Interviewer: The target is a Sel1 repeat family protein from Alphaproteobacteria.

Target sequence: MGERIDTFVNDCQTKAEKGVAESQYDRGLLYSIGKGVPRDYVAAHKWFNLAAMCGMPEARDLRAELAGQMTKEDVAEAVRQARAWLATDLVCPVESGPSPELGLAHF

Starting nanobody, numbered sequentially along the chain: QVQLQESGGGLVQAGGSLRLSCAASGTTGSILEMGWYRQAPGKERELVASILRWGDTDYADSVKGRFTISRDNAKNTVYLQMNSLKPEDTAVYYCAVRLPRFSTPSGEPDYWGQGTQVTVSS

Predicted complex (target, then binder):
Amino acid sequence: MGERIDTFVNDCQTKAEKGVAESQYDRGLLYSIGKGVPRDYVAAHKWFNLAAMCGMPEARDLRAELAGQMTKEDVAEAVRQARAWLATDLVCPVESGPSPELGLAHF
Amino acid sequence: QVQLQESGGGLVQAGGSLRLSCAASGTTGSILEMGWYRQAPGKERELVASILRWGDTDYADSVKGRFTISRDNAKNTVYLQMNSLKPEDTAVYYCAVRLPRFSTPSGEPDYWGQGTQVTVSS
Repeated sequence: MGERIDTFVNDCQTKAEKGVAESQYDRGLLYSIGKGVPRDYVAAHKWFNLAAMCGMPEARDLRAELAGQMTKEDVAEAVRQARAWLATDLVCPVESGPSPELGLAHF
Repeated sequence: QVQLQESGGGLVQAGGSLRLSCAASGTTGSILEMGWYRQAPGKERELVASILRWGDTDYADSVKGRFTISRDNAKNTVYLQMNSLKPEDTAVYYCAVRLPRFSTPSGEPDYWGQGTQVTVSS
């Protein structure tokens, strides 16, 4: 049964939508391998992009590697989805250290 | 470069317990999966147990119910608690890790430790 992973996936989704960078990174990983969710490279690229901006810079390397497995059209869609997410005026609110300036969350 | 250091191996009587530890160093990123493999003389190396960063585990049938894998993500350390040990558990035990990567076949470890001997006597 996948009930334990389903609970984790739901928690991860909730935290990722609130800007928690580690949860955004984990959501990217889950989508990239199809664990607990159907594999979706567009979603994975989007969430790695957001994670890198919100304090997980290693997500940048995974995003680039993943893009090499995607069409240009799918990469463009993932970028549009990341921008749409940021247009909701969400920033990385849970990071209390040297967070990106609010302007760094813009594209 | 990831470096793996195993500890906790040794000689133990059948029915006894051991706890293996493996600390990973030298990584700048997250480790997707950590695990233990073993190789007895004349045998191929086999998976004993593995654990993903989110806690999902996988065990060889021969060790289910006797061995427990766990990990401490803050320390990049994986543990194997081995209870009810049997002489057939005698082997060199290897720590292994897999990094998040998309350009290589999935499932194979990226880095291996040097191994620690576990010997279970009658």

Designer: All structures and binding effects here are computed predictions, not measurements.

Interviewer: The first trial combines Ser30→Gln in the binder's CDR1 loop with Pro100→Arg and Arg101→Tyr in CDR3. Ser30 rests against the target's Tyr25, Pro100 against its Leu29 and Leu62, and Arg101 grazes its Glu65. Help, hindrance or neither?

Designer: A large hindrance, by prediction. No reliable bound structure emerges. Putting charged arginine against leucines may be costly, but the three changes can't be separated. The starting design remains the parent, the best so far.

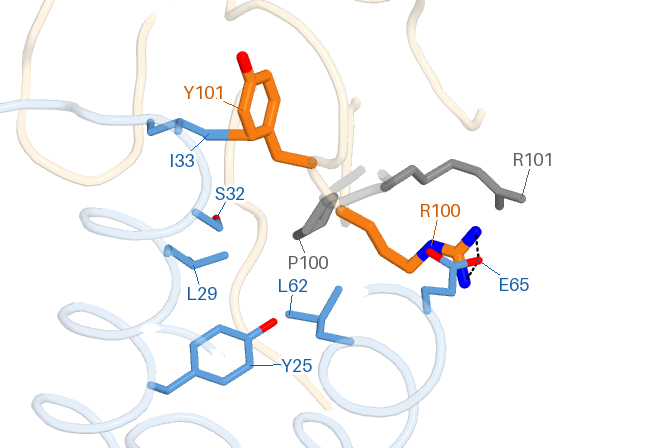
Pro100→Arg and Arg101→Tyr near the target's Leu29, Leu62 and Glu65, with old side chains gray, new ones orange and target residues blue. Throughout, dashed lines are the polar contacts of just the one model drawn; the discussion ignores those that don't recur across predictions.

Interviewer: Next come Arg53→Asn in CDR2, Pro100→Tyr and Arg101→Gly. Arg53 forms salt bridges with the target's Glu22 and Asp26 and lies against its Tyr25. Should I worry about binding?

Designer: Yes, it's predicted to worsen sharply, and the binder's placement becomes uncertain. The set removes positive charges and replaces a rigid proline, and this trial alone can't apportion the blame.

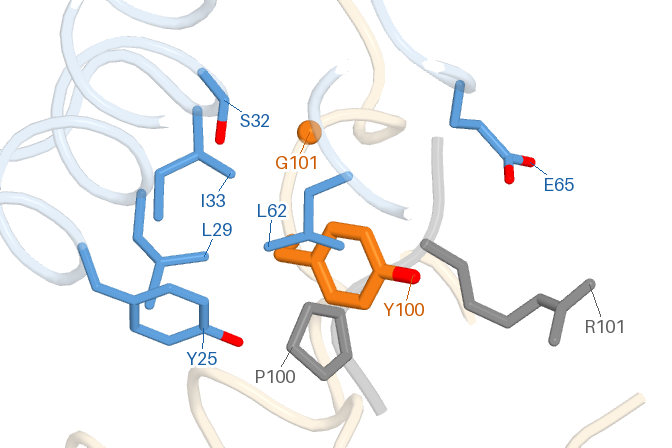
Pro100→Tyr and Arg101→Gly near the target's Leu29, Leu62 and Glu65.

Interviewer: Ser103 in CDR3 hydrogen-bonds to the target's Glu65. If I introduce Ser103→His, does binding go down?

Designer: No, predicted binding holds about steady. Histidine only brushes Glu65, so the serine's hydrogen bond seems dispensable. With no clear gain, the parent stays.

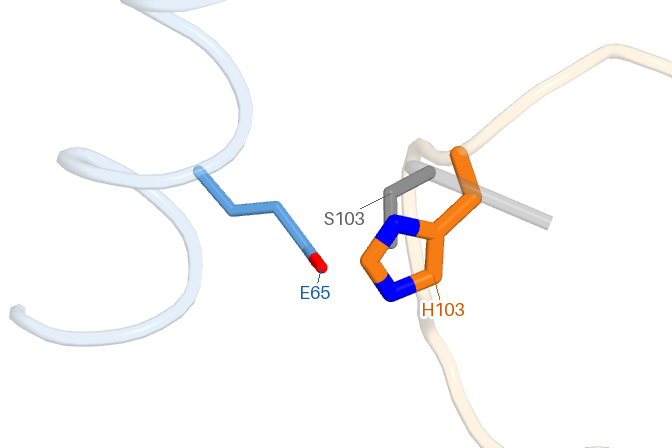
Ser103→His beside the target's Glu65.

Interviewer: What's your verdict on Asp56→Gly? That CDR2 aspartate makes a salt bridge with Lys35, in a target loop.

Designer: A hindrance, with weaker predicted binding and no dependable pose. Glycine has no side chain to pair with the lysine, and it may also loosen the binder's loop.

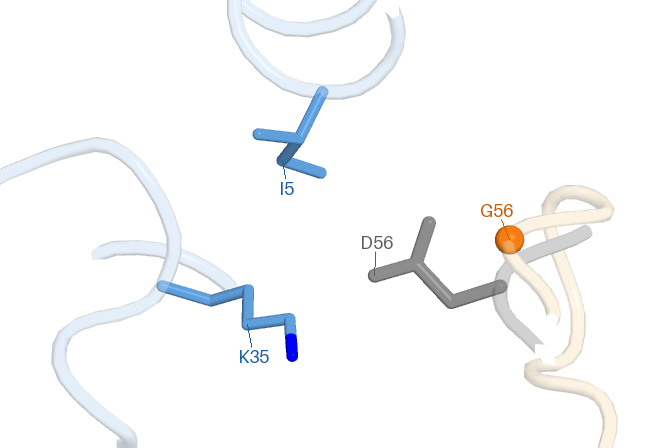
Asp56→Gly with the target's Ile5 and Lys35.

Interviewer: Take Arg53→Asn alone, at the residue that meets the target's Glu22, Asp26 and Tyr25. Is that cause for concern?

Designer: Yes, predicted binding falls steeply, and the complex can't be modelled with confidence. Asparagine is short and neutral, so it probably can't replace arginine's long reach to those acidic residues. This change could by itself account for the drop in the second trial.

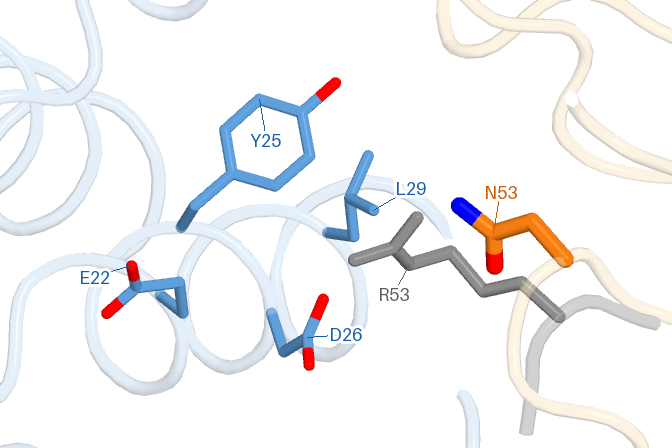
Arg53→Asn with the target's Glu22, Tyr25, Asp26 and Leu29.

Interviewer: Trp54 in CDR2 nestles against the target's Phe8, Leu29, Leu30 and Ile33, and hydrogen-bonds to its Asp26. Does Trp54→Ile lower binding?

Designer: Yes, the prediction drops and leaves the pose in doubt. Hydrophobicity alone apparently isn't enough. Isoleucine lacks both the broad ring that covers this patch and the ring NH that can donate a hydrogen bond.

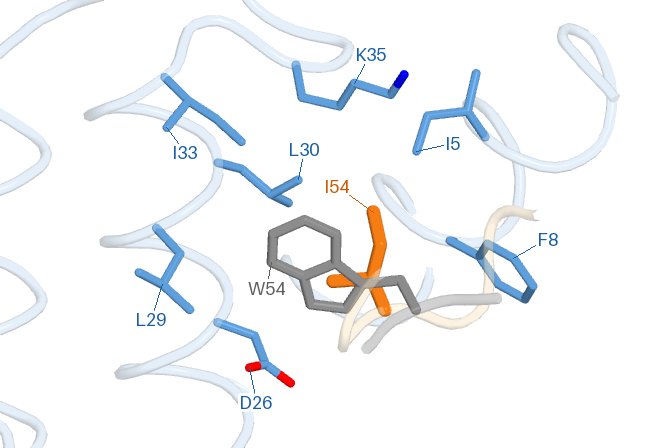
Trp54→Ile among the target's Phe8, Asp26, Leu29, Leu30 and Ile33.

Interviewer: How would you judge Ser30→Arg, where the binder's serine touches the target's Tyr25?

Designer: Neither help nor hindrance, as computed. Arginine contacts the target's Glu22, Tyr25 and Met56 and forms a salt bridge with Glu22. Those extra contacts don't explain the flat result, though immobilizing a long, flexible side chain may offset them. The parent keeps serine.

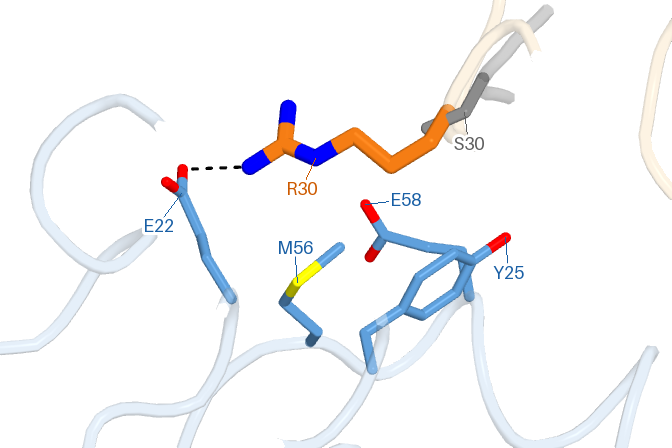
Ser30→Arg with the target's Glu22, Tyr25, Met56 and Glu58.

Interviewer: Should I be nervous about Pro100→Gly by itself, given that the proline sits against the target's Leu29 and Leu62?

Designer: Yes, binding is predicted to be much weaker, with no trustworthy pose. Proline offers a compact nonpolar ring and restrains the backbone, while glycine does neither. Either loss could matter, because the shape of CDR3 also positions the neighboring residues.

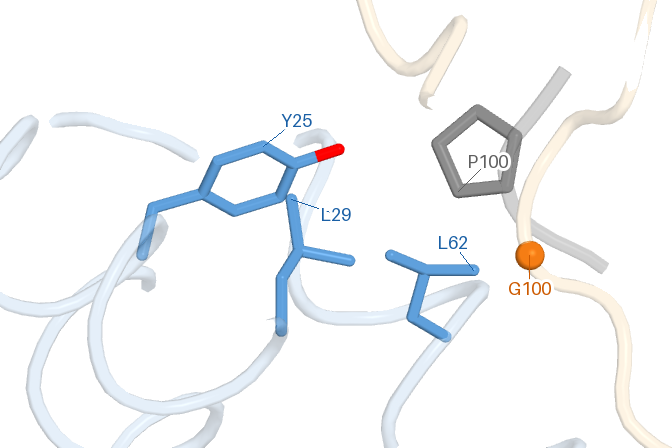
Pro100→Gly with the target's Tyr25, Leu29 and Leu62.

Interviewer: If I make Ser103→Thr, at the serine bonded to the target's Glu65, does binding fall?

Designer: No, it's modelled as about the same, so the parent stands. Threonine loses that bond and just skims the target's Gln69. As with histidine, the bond seems to contribute little.

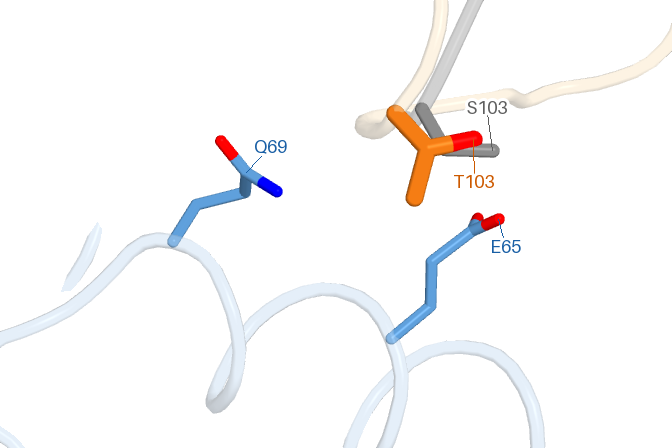
Ser103→Thr with the target's Glu65 and Gln69.

Interviewer: Now Gly55→Gln, Pro100→Ser and Ser103→Met together. Gly55 in CDR2 has no lasting target contact, Pro100 meets the target's leucines, and Ser103 bonds to its Glu65. Your verdict?

Designer: A hindrance. Predicted binding is weaker and the docking is unresolved. Losing proline is a plausible cause, given the glycine result, but the other changes could contribute.

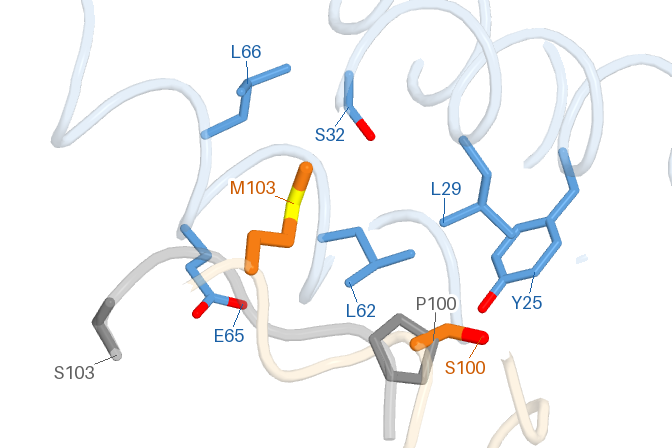
Pro100→Ser and Ser103→Met near the target's Leu29, Leu62 and Glu65.

Interviewer: Gly29 in CDR1 makes only glancing contact with the target's Glu58. Is Gly29→Ala anything to worry about?

Designer: No, it's predicted to leave binding essentially alone. Alanine finds no consistent partner, so its methyl group seems to be tolerated without adding anything. Glycine stays.

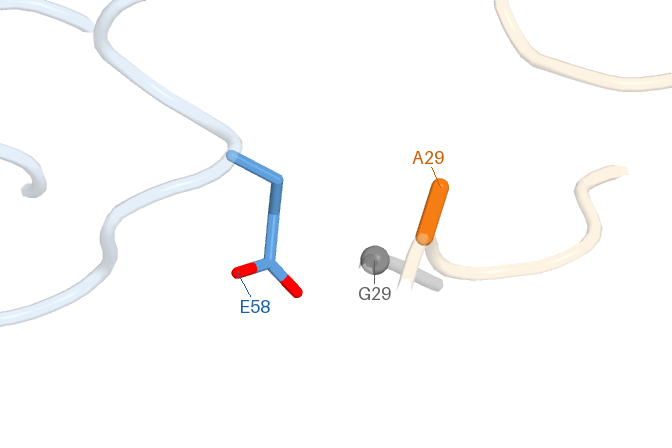
Gly29→Ala near the target's Glu58.

Interviewer: Consider Leu52→Phe, Pro100→Lys and Ser103→Gly. Leu52 in CDR2 grazes the target's Lys35, while the other two meet its leucines and Glu65, respectively. Does binding go down?

Designer: Yes, heavily in the prediction, and no convincing complex forms. No single change is isolated, but lysine is a poor chemical match for leucines, and every design so far without Pro100 falls behind the parent.

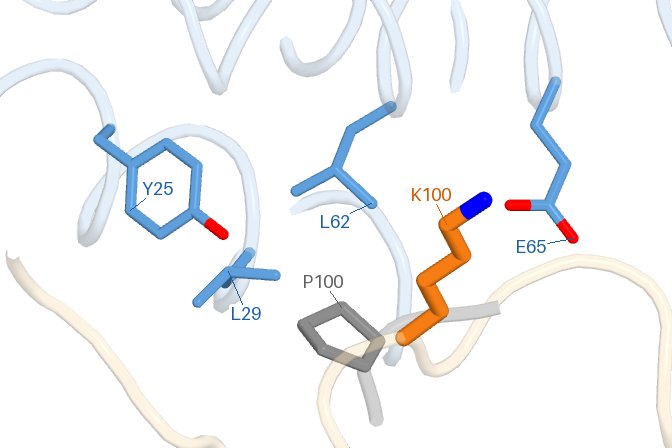
Pro100→Lys with the target's Tyr25, Leu29, Leu62 and Glu65.

Interviewer: Phe102 in CDR3 lies against the target's Ser32, Phe48, Leu62, Glu65 and Leu66, and makes a backbone hydrogen bond with Glu65. Is Phe102→Tyr a help, a hindrance or neither?

Designer: A help, by prediction, and this becomes the parent. Tyrosine adds a hydrogen bond to the target's Ser32 and keeps the other contacts except Phe48 and Leu62. The likely advantage is a hydroxyl that finds a polar partner while the ring stays against the helices. Elsewhere, the binder's Gly29 gains a backbone hydrogen bond with the target's Tyr25, which Ser30 largely leaves, and Arg53 reaches the target's Leu29.

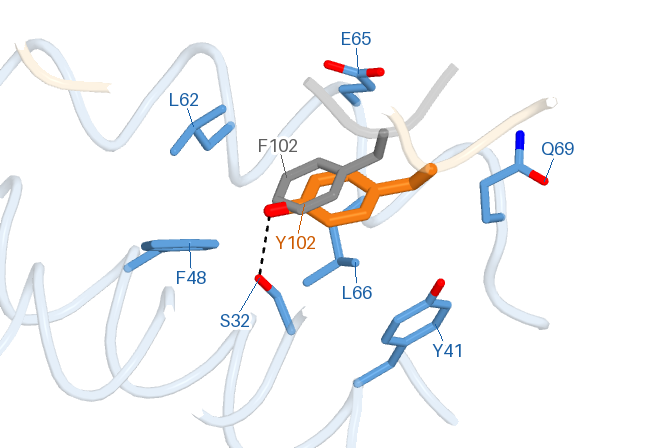
Phe102→Tyr among the target's Ser32, Phe48, Leu62, Glu65 and Leu66.

Interviewer: Leu52 still only brushes the target's Lys35. Should I worry about Leu52→Asp?

Designer: No, predicted binding improves greatly, so this is the new parent, carrying Tyr102 too. Aspartate forms a salt bridge with Lys35, probably turning a marginal contact into an anchor. Together with the Asp56 result, that suggests this lysine favors acidic partners. Tyr102 also regains the target's Leu62, and Ser103 makes a backbone hydrogen bond with its Glu65, though Gly29 loses its bond to Tyr25.

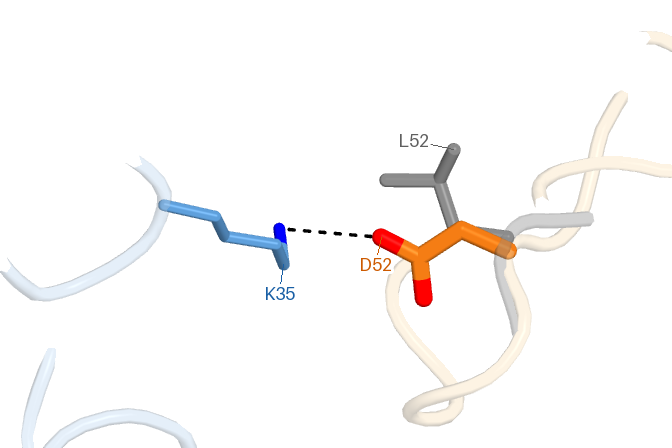
Leu52→Asp beside the target's Lys35.

Interviewer: Tyr102 now touches the target's Ser32, Leu62, Glu65 and Leu66, with hydrogen bonds to Ser32 and Glu65. Does Tyr102→Ser reduce binding?

Designer: Yes, the computed drop is large. Serine keeps only a faint contact with Glu65. Ser103's backbone bond also goes, as does a contact between the binder's Leu32 and the target's Leu29. A hydroxyl seems of little use here without the ring that fills the space and carries it to its partner. Tyrosine stays.

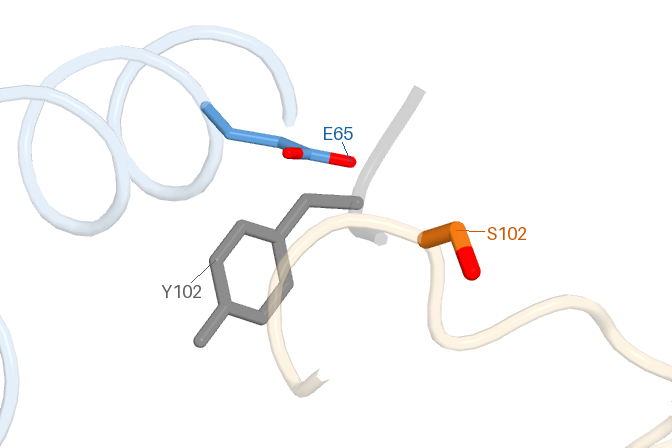
Tyr102→Ser near the target's Glu65, with the old binder laid onto the new pose.

Interviewer: In this parent, Gly29 has no persistent contact with the target. What's the verdict on Gly29→Ser?

Designer: Predicted binding hardly moves. Like alanine, serine finds no steady partner, so a small side chain here seems to make little difference. The parent is unchanged.

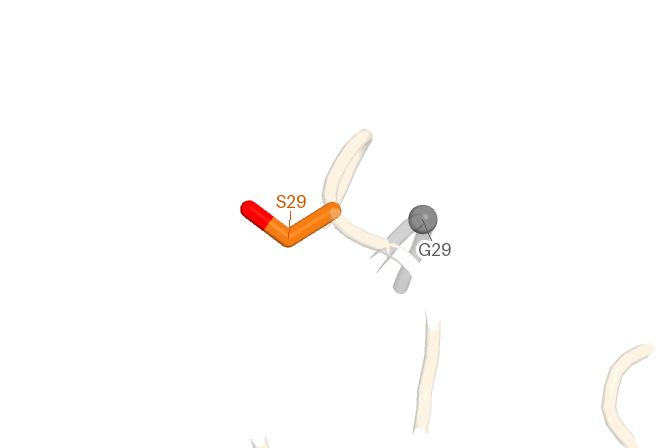
Gly29→Ser, with the old binder laid onto the new pose and no target residue close enough to draw.

Interviewer: Take Ser30→Arg, Arg101→Asn and Ser103→His together. Ser30 skims the target's Tyr25, Arg101 skims its Glu65, and Ser103 has that backbone bond with Glu65. Should I fear for binding?

Designer: No, it's predicted to improve, and all three changes carry forward. Arg30 now lies against the target's Leu62 and forms a salt bridge with its Glu65. His103 hydrogen-bonds to its Gln69, and Asn101 has no stable contact. Gly29 recovers its bond to Tyr25, and Trp54 reaches the target's Ile5. In exchange, Pro100 loses Leu29, and Tyr102 loses Leu62 and its backbone bond to Glu65.

Arg30 and His103 each make little difference alone in the starting design, where they have different contacts. The gain may depend on the combination, the newer parent or Asn101, so none gets individual credit.

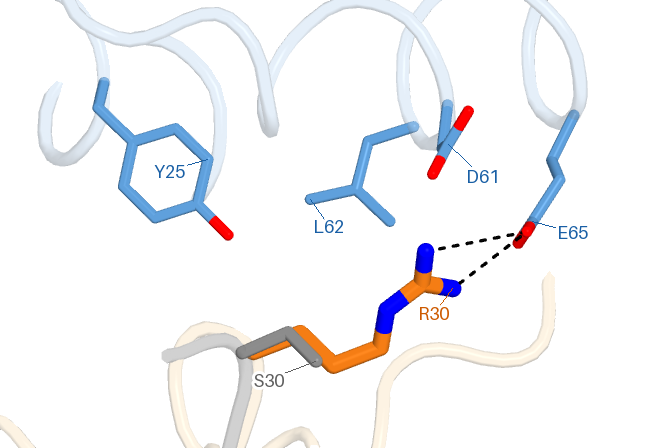
Ser30→Arg with the target's Tyr25, Asp61, Leu62 and Glu65.

Interviewer: Which design comes out best overall?

Designer: That last one, carrying Ser30→Arg, Leu52→Asp, Arg101→Asn, Phe102→Tyr and Ser103→His. It's predicted to bind far better than the start, with a confidently modelled interface.

Its sequence is: QVQLQESGGGLVQAGGSLRLSCAASGTTGRILEMGWYRQAPGKERELVASIDRWGDTDYADSVKGRFTISRDNAKNTVYLQMNSLKPEDTAVYYCAVRLPNYHTPSGEPDYWGQGTQVTVSS

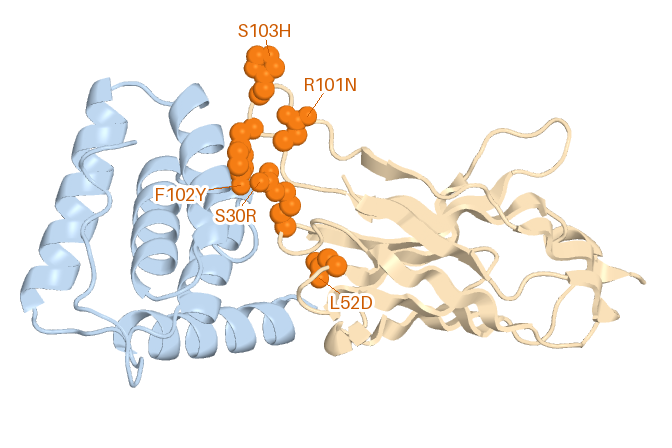
The whole final complex, with the target pale blue, the binder pale orange and side chains that differ from the start as orange spheres.

Interviewer: So what does this target want from a binder?

Designer: The predictions favor a CDR2 that combines matched charges with a large aromatic side chain. Asp52 and Asp56 both pair with the target's Lys35, and Asp56 also reaches its Arg4. Arg53 supplies a long, positive side chain for the target's Asp26. Trp54 bonds to that same aspartate while covering the hydrophobic patch of Ile5, Phe8, Leu29, Leu30 and Ile33.

In CDR3, they favor a rigid, nonpolar proline at 100, against the target's Leu62, and an aromatic ring at 102. Tyrosine does best among the residues tried there, bonding to the target's Ser32 and lying against its Tyr41, Glu65 and Leu66. The binder's Arg30, Asn101 and His103 are favored only as a set, while small substitutions at its position 29 or lone ones at 103 change little.

The predictions argue against removing the charges at binder positions 53 and 56, shrinking the aromatics at 54 and 102, or replacing Pro100.